User: An arginine on one helix of my target faces a cluster of acidic side chains on a 94-residue minibinder. The target is a ribbon-helix-helix CopG domain-containing protein from Mycobacteriaceae.

Target sequence: MISLMTGRAKTGRPSLGDRVVMTAKLPNVVREAADAAAHDHKIDRCVLLAEIVSFHYGRPDLMRHLPQRLLFETQRNTTVLTYEDRQLGQHVPVKPPPAVAEQVREHAERLGVPRSALLADIISQHLGYPELVRELDTPKEGLPLAM

Starting binder: SYEERKYRKQAADTVKTIIDGLETGLIDDEDLGNLANSLKESGLALIAVNESGDREEVKRYYYELMGLLTKYQKTKKDKEELIRIAKEFLSVLQ

Backbone model:
């Protein structure tokens, strides 16, 4: 009974709860896109990144700032990327709700990759840089299942 | 200089994130280790390019905080002292 009251708002949208600190090592062009989007939406970058990840795992109910259609409508960038654009910067925070953080941990475990690499792929995909995705398109799940 | 301001911001953002994770307890060893490595890079770069006159103060806090981070990662003890020193360093960086 007690836990039922702490997990949800009166309107049916669940509480975000405390934020888990996770990290991602983003390609420079992706980090710059995240900075620009966070600036445009007047939120911290770590919150923007957490909402992208929440969207990825089918939890739009845990988003508060980004309209879902913006992420559905993100187009692939066609600009040719430089060497520097592709290089990884320092780890940056991604602060998802606990339920989303658990999905990240479980997914990274299934793929056999670091959580920071998985988060970088998710963020790159949804910010319009699918050519920088490495681990989400890994054939580990496809090749064995294909035969 | 531009480089000093860049590295100072990177270090400050990293220290802020470490504080947030330690205060909530919602950070595991892998992510704390990633942040410690980022602080090592940005902190050493900041010390090297420092033109603001506070290099020795920054250096003192940097090495104290890195030592406390290493100790905390191994022992899980003295979290409150780690947080206190991190907050003092953050105030110097800002």
């Amino acid at each position: 009974m007690i836990s039922l009251m702490t997990g949800r708002a009166k309107t049916g949208r669940p509480s975000l709860g405390d934020r888990v600190v996770m990290t991602a090592k983003l390609p420079n062009v992706v980090r710059e896109a995240a900075d620009a989007a966070a600036h445009d939406h007047k939120i911290d970058r770590c919150v923007l990144l957490a909402e992208i990840v929440s969207f990825h795992y089918g939890r739009p109910d845990l988003m508060r700032h980004l309209p879902q259609r913006l992420l559905f409508e993100t187009q692939r960038n066609t600009t040719v990327l430089t060497y520097e654009d592709r290089q990884l910067g320092q780890h940056v925070p991604v602060k998802p709700p606990p339920a989303v953080a658990e999905q990240v941990r479980e997914h990274a475990e299934r793929l056999g990759v670091p959580r920071s690499a998985l988060l970088a792929d998710i963020i790159s995909q949804h910010l319009g840089y699918p050519e920088l995705v490495r681990e989400l398109d890994t054939p580990k799940e496809g090749l064995p299942l294909a035969m | 200089s531009y480089e000093e301001r860049k590295y100072r911001k990177q270090a400050a953002d990293t220290v802020k994130t470490i504080i947030d994770g330690l205060e909530t307890g919602l950070i595991d060893d892998e992510d704390l280790g990633n942040l410690a490595n980022s602080l090592k890079e940005s902190g050493l770069a900041l010390i090297a390019v420092n033109e603001s006159g506070d290099r020795e103060e920054v250096k003192r806090y940097y090495y104290e905080l890195m030592g406390l981070l290493t100790k905390y990662q191994k022992t899980k003890k003295d979290k409150e002292e780690l947080i206190r020193i991190a907050k003092e360093f953050l105030s110097v960086l800002q």

How do the two meet?

Expert: Every structure and binding effect here is inferred by computation, not observed in an experiment. That arginine is target R115, which forms salt bridges with binder D28, E30 and D31. The binder's loop at L26 and I27 lies along target R19 to V21. Its first helix reaches target P93 and K95, and its second meets M22, T23, Q90 and H91. Each trial is compared with the baseline, the best design so far.

User: The first trial pairs the binder substitutions T24Q and L35N. What happens?

Expert: T24, in the first helix, grazes target R19, while L35, in the second, rests against target T23. The predicted effect is strongly negative. Q24 reaches target G17, but N35 hardly meets T23, and binder L26, N34 and S38 each lose some packing. Replacing leucine with a polar amide may loosen the second helix's fit, though neither substitution is tested alone.

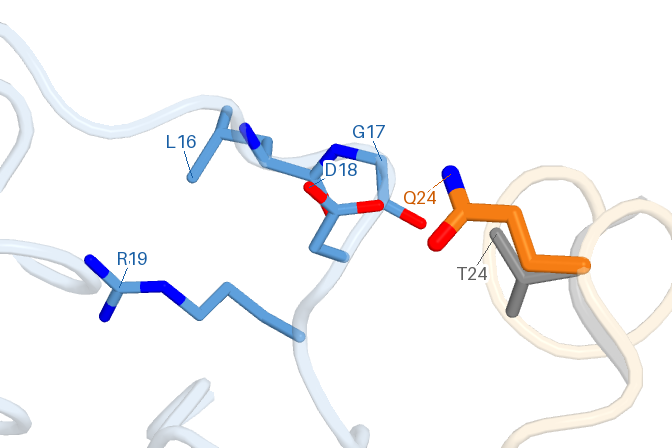
T24Q near target G17 and R19, with the old side chain gray, the new one orange and target residues blue. Only one of the repeated predictions is pictured each time, with dashes for its possible hydrogen bonds; the text counts only contacts that most of the models share.

User: What about L26W?

Expert: This loop leucine lies against target R19 and V20 and makes a backbone hydrogen bond with V21. The variant underperforms in silico. W26 keeps the V20 and V21 contacts, adds a backbone bond to R19 and touches target R105. However, packing against R19 disappears, and binder S38 loses its packing on target Q90 and its bond to H91. The bulky ring may shift the binder's seating.

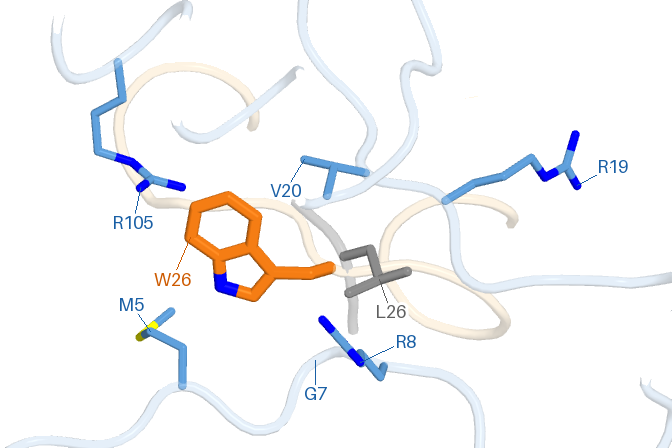
L26W, with the old binder laid onto the new pose, near target R19, V20 and R105.

User: And D31E with L35R?

Expert: D31, in the second helix, touches target M22, hydrogen-bonds to the backbone and side chain of T23, and pairs with R115. L35 also leans on T23. This pair underperforms by a wide margin in silico, and no reliable bound arrangement emerges. Glutamate keeps the charge but may be too long, or arginine may not fit in leucine's place.

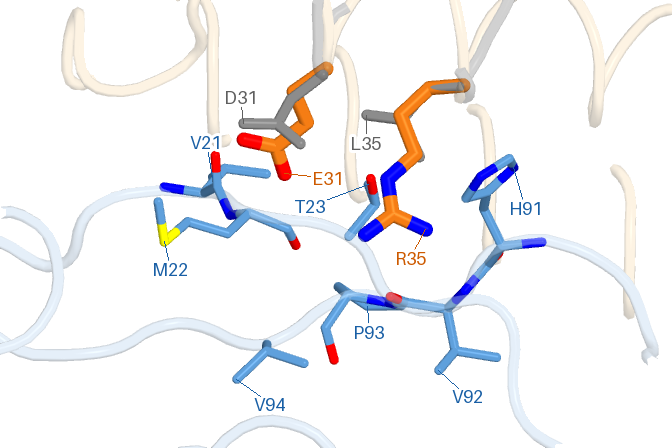
D31E and L35R laid onto the earlier pose, near target M22, T23 and H91.

User: What does G53S do?

Expert: G53 sits in a binder loop with no lasting target contact. The predicted effect is neutral. Serine makes no lasting contact either, which probably explains the result, and the starting design remains the baseline.

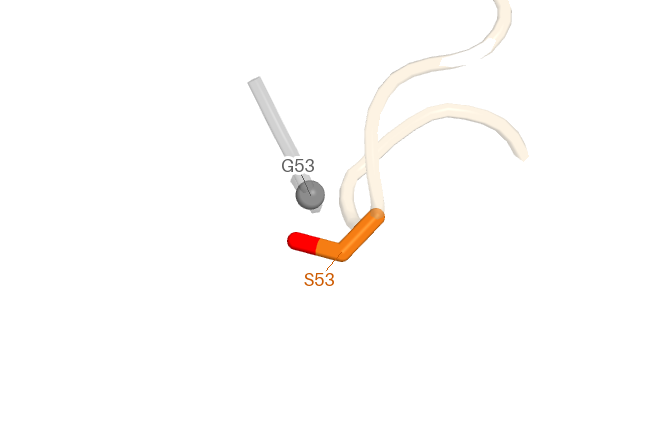
G53S, with no target residue close enough to draw.

User: How does L26I fare?

Expert: Leucine here covers target R19 and V20 while its backbone bonds to V21. With isoleucine, the predicted effect is negative. The V20 and V21 contacts survive, but packing against R19 is lost, as is that of binder S38 against target Q90. Tryptophan shares those losses, suggesting that leucine's shape matters beyond its hydrophobicity.

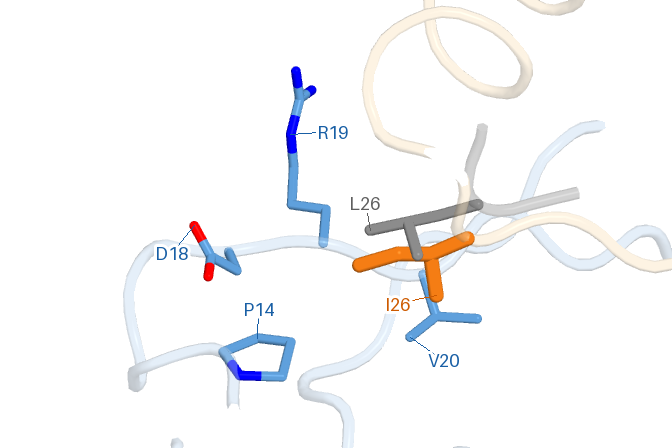
L26I near target D18, R19 and V20.

User: What about G21Y together with D31L?

Expert: Binder G21, in the first helix, only brushes target V21, whereas D31 engages M22, T23 and R115. The predicted effect is large and negative, with no dependable pose. Leucine cannot supply aspartate's charge or side-chain hydrogen bonds, and tyrosine may crowd the space that glycine leaves open.

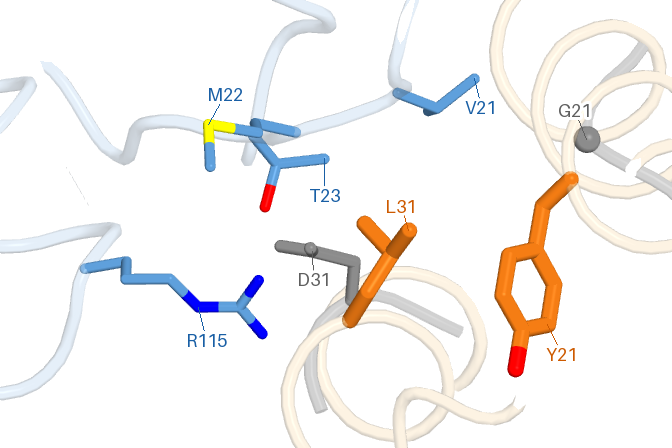
G21Y and D31L near target V21, M22, T23 and R115.

User: And D31V with S38Y?

Expert: D31 links target T23 and R115. Farther along the second helix, S38 packs against target Q90 and has backbone-mediated hydrogen bonds with Q90 and H91. The variant greatly underperforms in silico, and its placement is uncertain. Valine's lack of polar groups, tyrosine's bulk or both could be responsible.

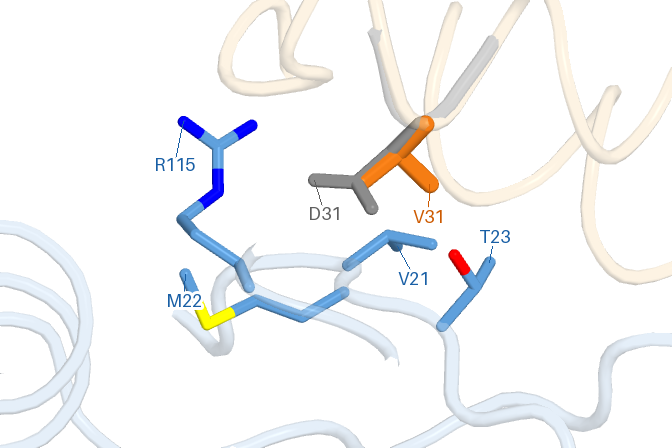
D31V laid onto the earlier pose, near target M22, T23 and R115.

User: What comes of D31N with N34G?

Expert: Both original residues hydrogen-bond to target T23. D31 also pairs with R115, and N34 nestles against T23 and H91. The predicted effect is strongly negative, leaving no trustworthy pose. Asparagine keeps aspartate's size without its charge, while glycine removes a side chain and can weaken a helix, so either might contribute.

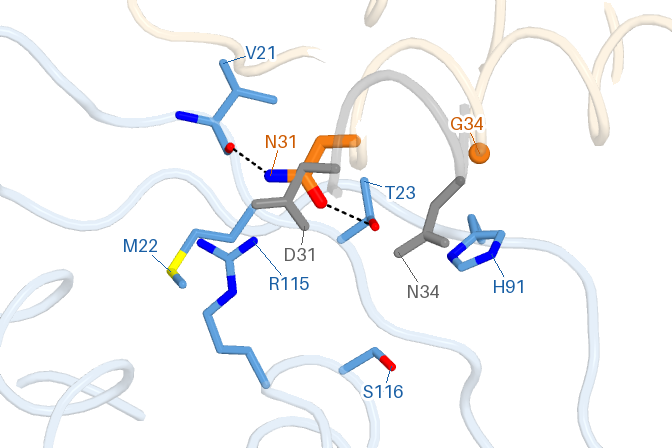
D31N and N34G near target T23, H91 and R115.

User: What about S38H?

Expert: The serine touches target Q90 and hydrogen-bonds with Q90 and the H91 backbone. Histidine outperforms it in silico, so S38H enters the baseline. H38 retains the Q90 packing and the H91 backbone bond, though not the bond to Q90, and binder D31 gains packing against target T23. The second helix may be seated more snugly.

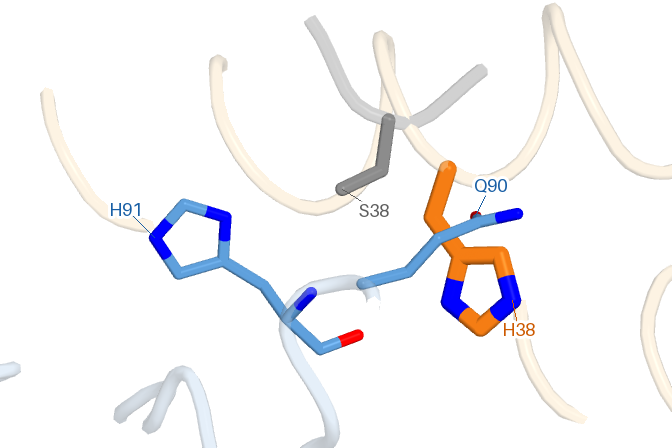
S38H beside target Q90 and H91.

User: And Q94N?

Expert: Q94 ends the binder chain and has no persistent target contact. The prediction is essentially unchanged, probably because asparagine has none either. The substitution is not kept.

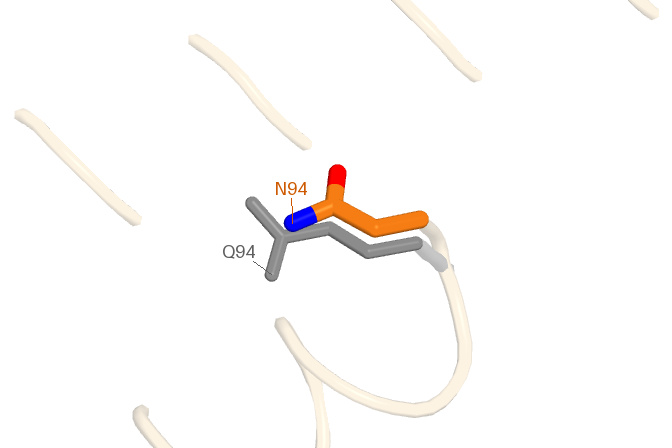
Q94N, with no target residue near enough to show.

User: How about E30A with D31S?

Expert: These neighboring acids both form salt bridges with target R115, and D31 also engages M22 and T23. In silico, the variant underperforms severely and has no convincing pose. Removing both charges plausibly weakens attraction to R115, but their separate shares are unknown.

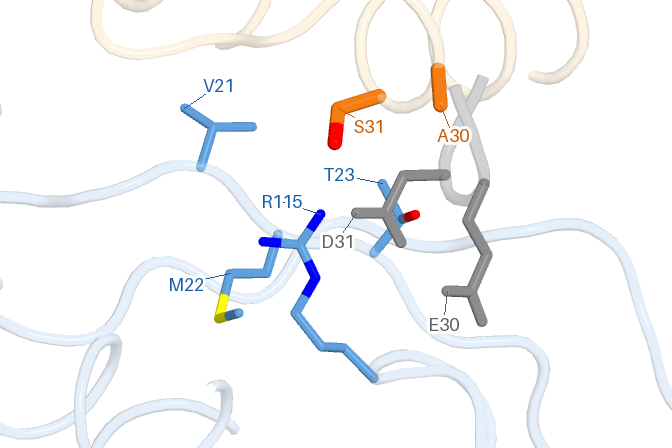
E30A and D31S near target M22, T23 and R115.

User: What does E30V with N34R do?

Expert: E30 pairs with target R115, while N34 packs and hydrogen-bonds with T23 and H91. The predicted effect is sharply negative, and the binder cannot be placed reliably. Arginine may be too large, or unwelcome near a positively charged surface. Valine also removes a salt bridge and suits helices poorly.

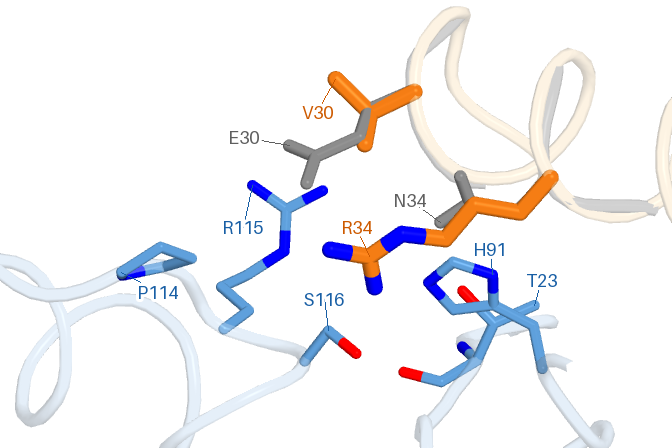
E30V and N34R laid onto the earlier pose, near target T23, H91 and R115.

User: And T14S?

Expert: T14, in the first helix, has no stable target contact in this baseline. Serine underperforms in silico and is not kept. It makes no stable contact either, although binder D31 loses its packing against target T23. The contacts at position 14 do not explain the result.

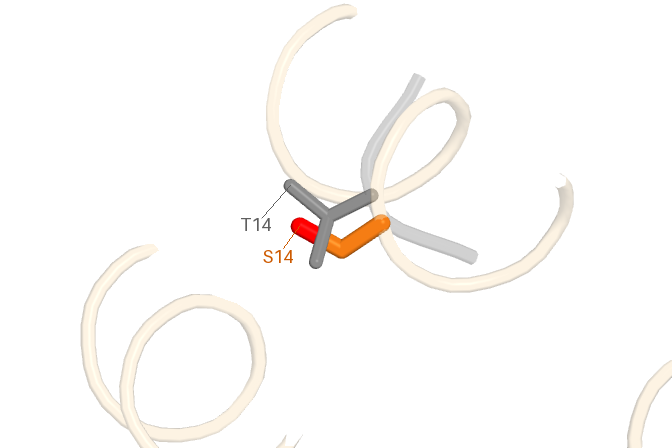
T14S, with no target residue within drawing range.

User: What about A11T with H38D?

Expert: A11, in the first helix, has no regular target partner. H38 rests on target Q90 and bonds to the H91 backbone. The predicted effect is positive, and both substitutions join the baseline. D38 keeps those contacts and adds packing and a side-chain hydrogen bond with H91, while T11 remains unengaged. Binder Q10 now touches target Q90, D28 pairs with R105, and E30 bonds to the R115 backbone, although binder T17 and N34 lose some packing. Aspartate accepting a hydrogen bond from histidine is a plausible cause, but its effect cannot be separated from that of A11T.

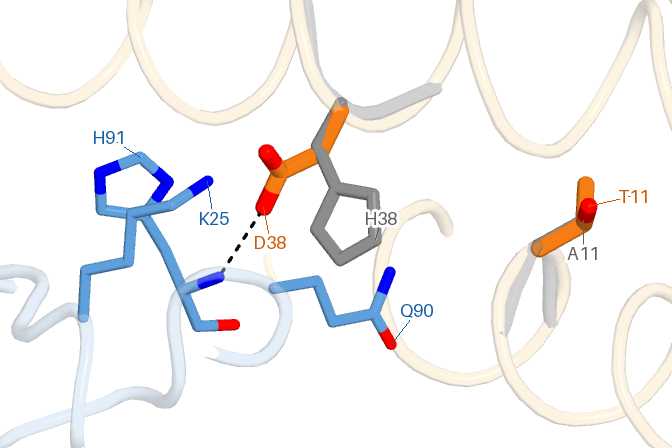
A11T and H38D, with the old binder laid onto the new pose, near target K25, Q90 and H91.

User: How does E30P fare?

Expert: E30 now meets target R115 through packing, a salt bridge and a bond to its backbone. The variant performs about level in silico, so the baseline stays. P30 only skims R115, while binder D28 gains packing there. D28 may compensate, and proline is often tolerated near the start of a helix.

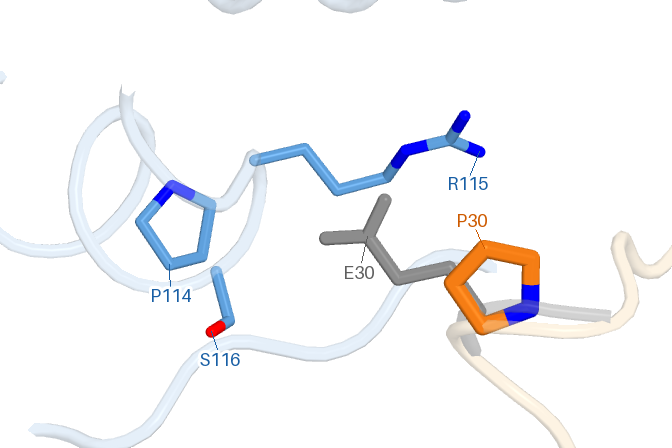
E30P near target P114, R115 and S116.

User: Which design is best overall?

Expert: The one carrying A11T and S38D, the latter reached through histidine. It far outperforms the start in silico, and its interface is predicted with confidence.

Final binder: SYEERKYRKQTADTVKTIIDGLETGLIDDEDLGNLANDLKESGLALIAVNESGDREEVKRYYYELMGLLTKYQKTKKDKEELIRIAKEFLSVLQ

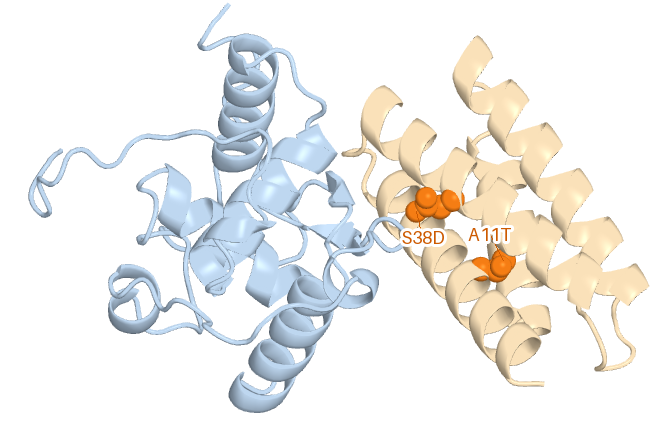
The final complex, with the target pale blue, the binder pale orange and side chains that differ from the start as orange spheres.

User: What does this target want from a binder?

Expert: The predictions favor an acidic patch facing target R105 and R115, with binder D28 pairing with both and D31 linking R115 to T23. Every variant replacing D31 fares far worse in silico, though each carries another substitution. Binder E30 appears more negotiable.

They also favor leucine at binder position 26, against target R19 and V20, and a hydrogen-bonding side chain at 38, beside Q90 and H91. Histidine is preferred to serine there, and aspartate does best in the company of T11. Compact, polar N34 and hydrophobic L35 seem worth keeping beside target T23, on evidence from paired substitutions only. In the first helix, the final model has T14 bonding to target Q90, T17 against P93 and D20 paired with K95.

The predictions discourage tryptophan or isoleucine at 26, serine at 14, and combinations that disturb D31, N34 or L35. The substitutions tried away from the interface, at 53 and 94, offer no predicted gain.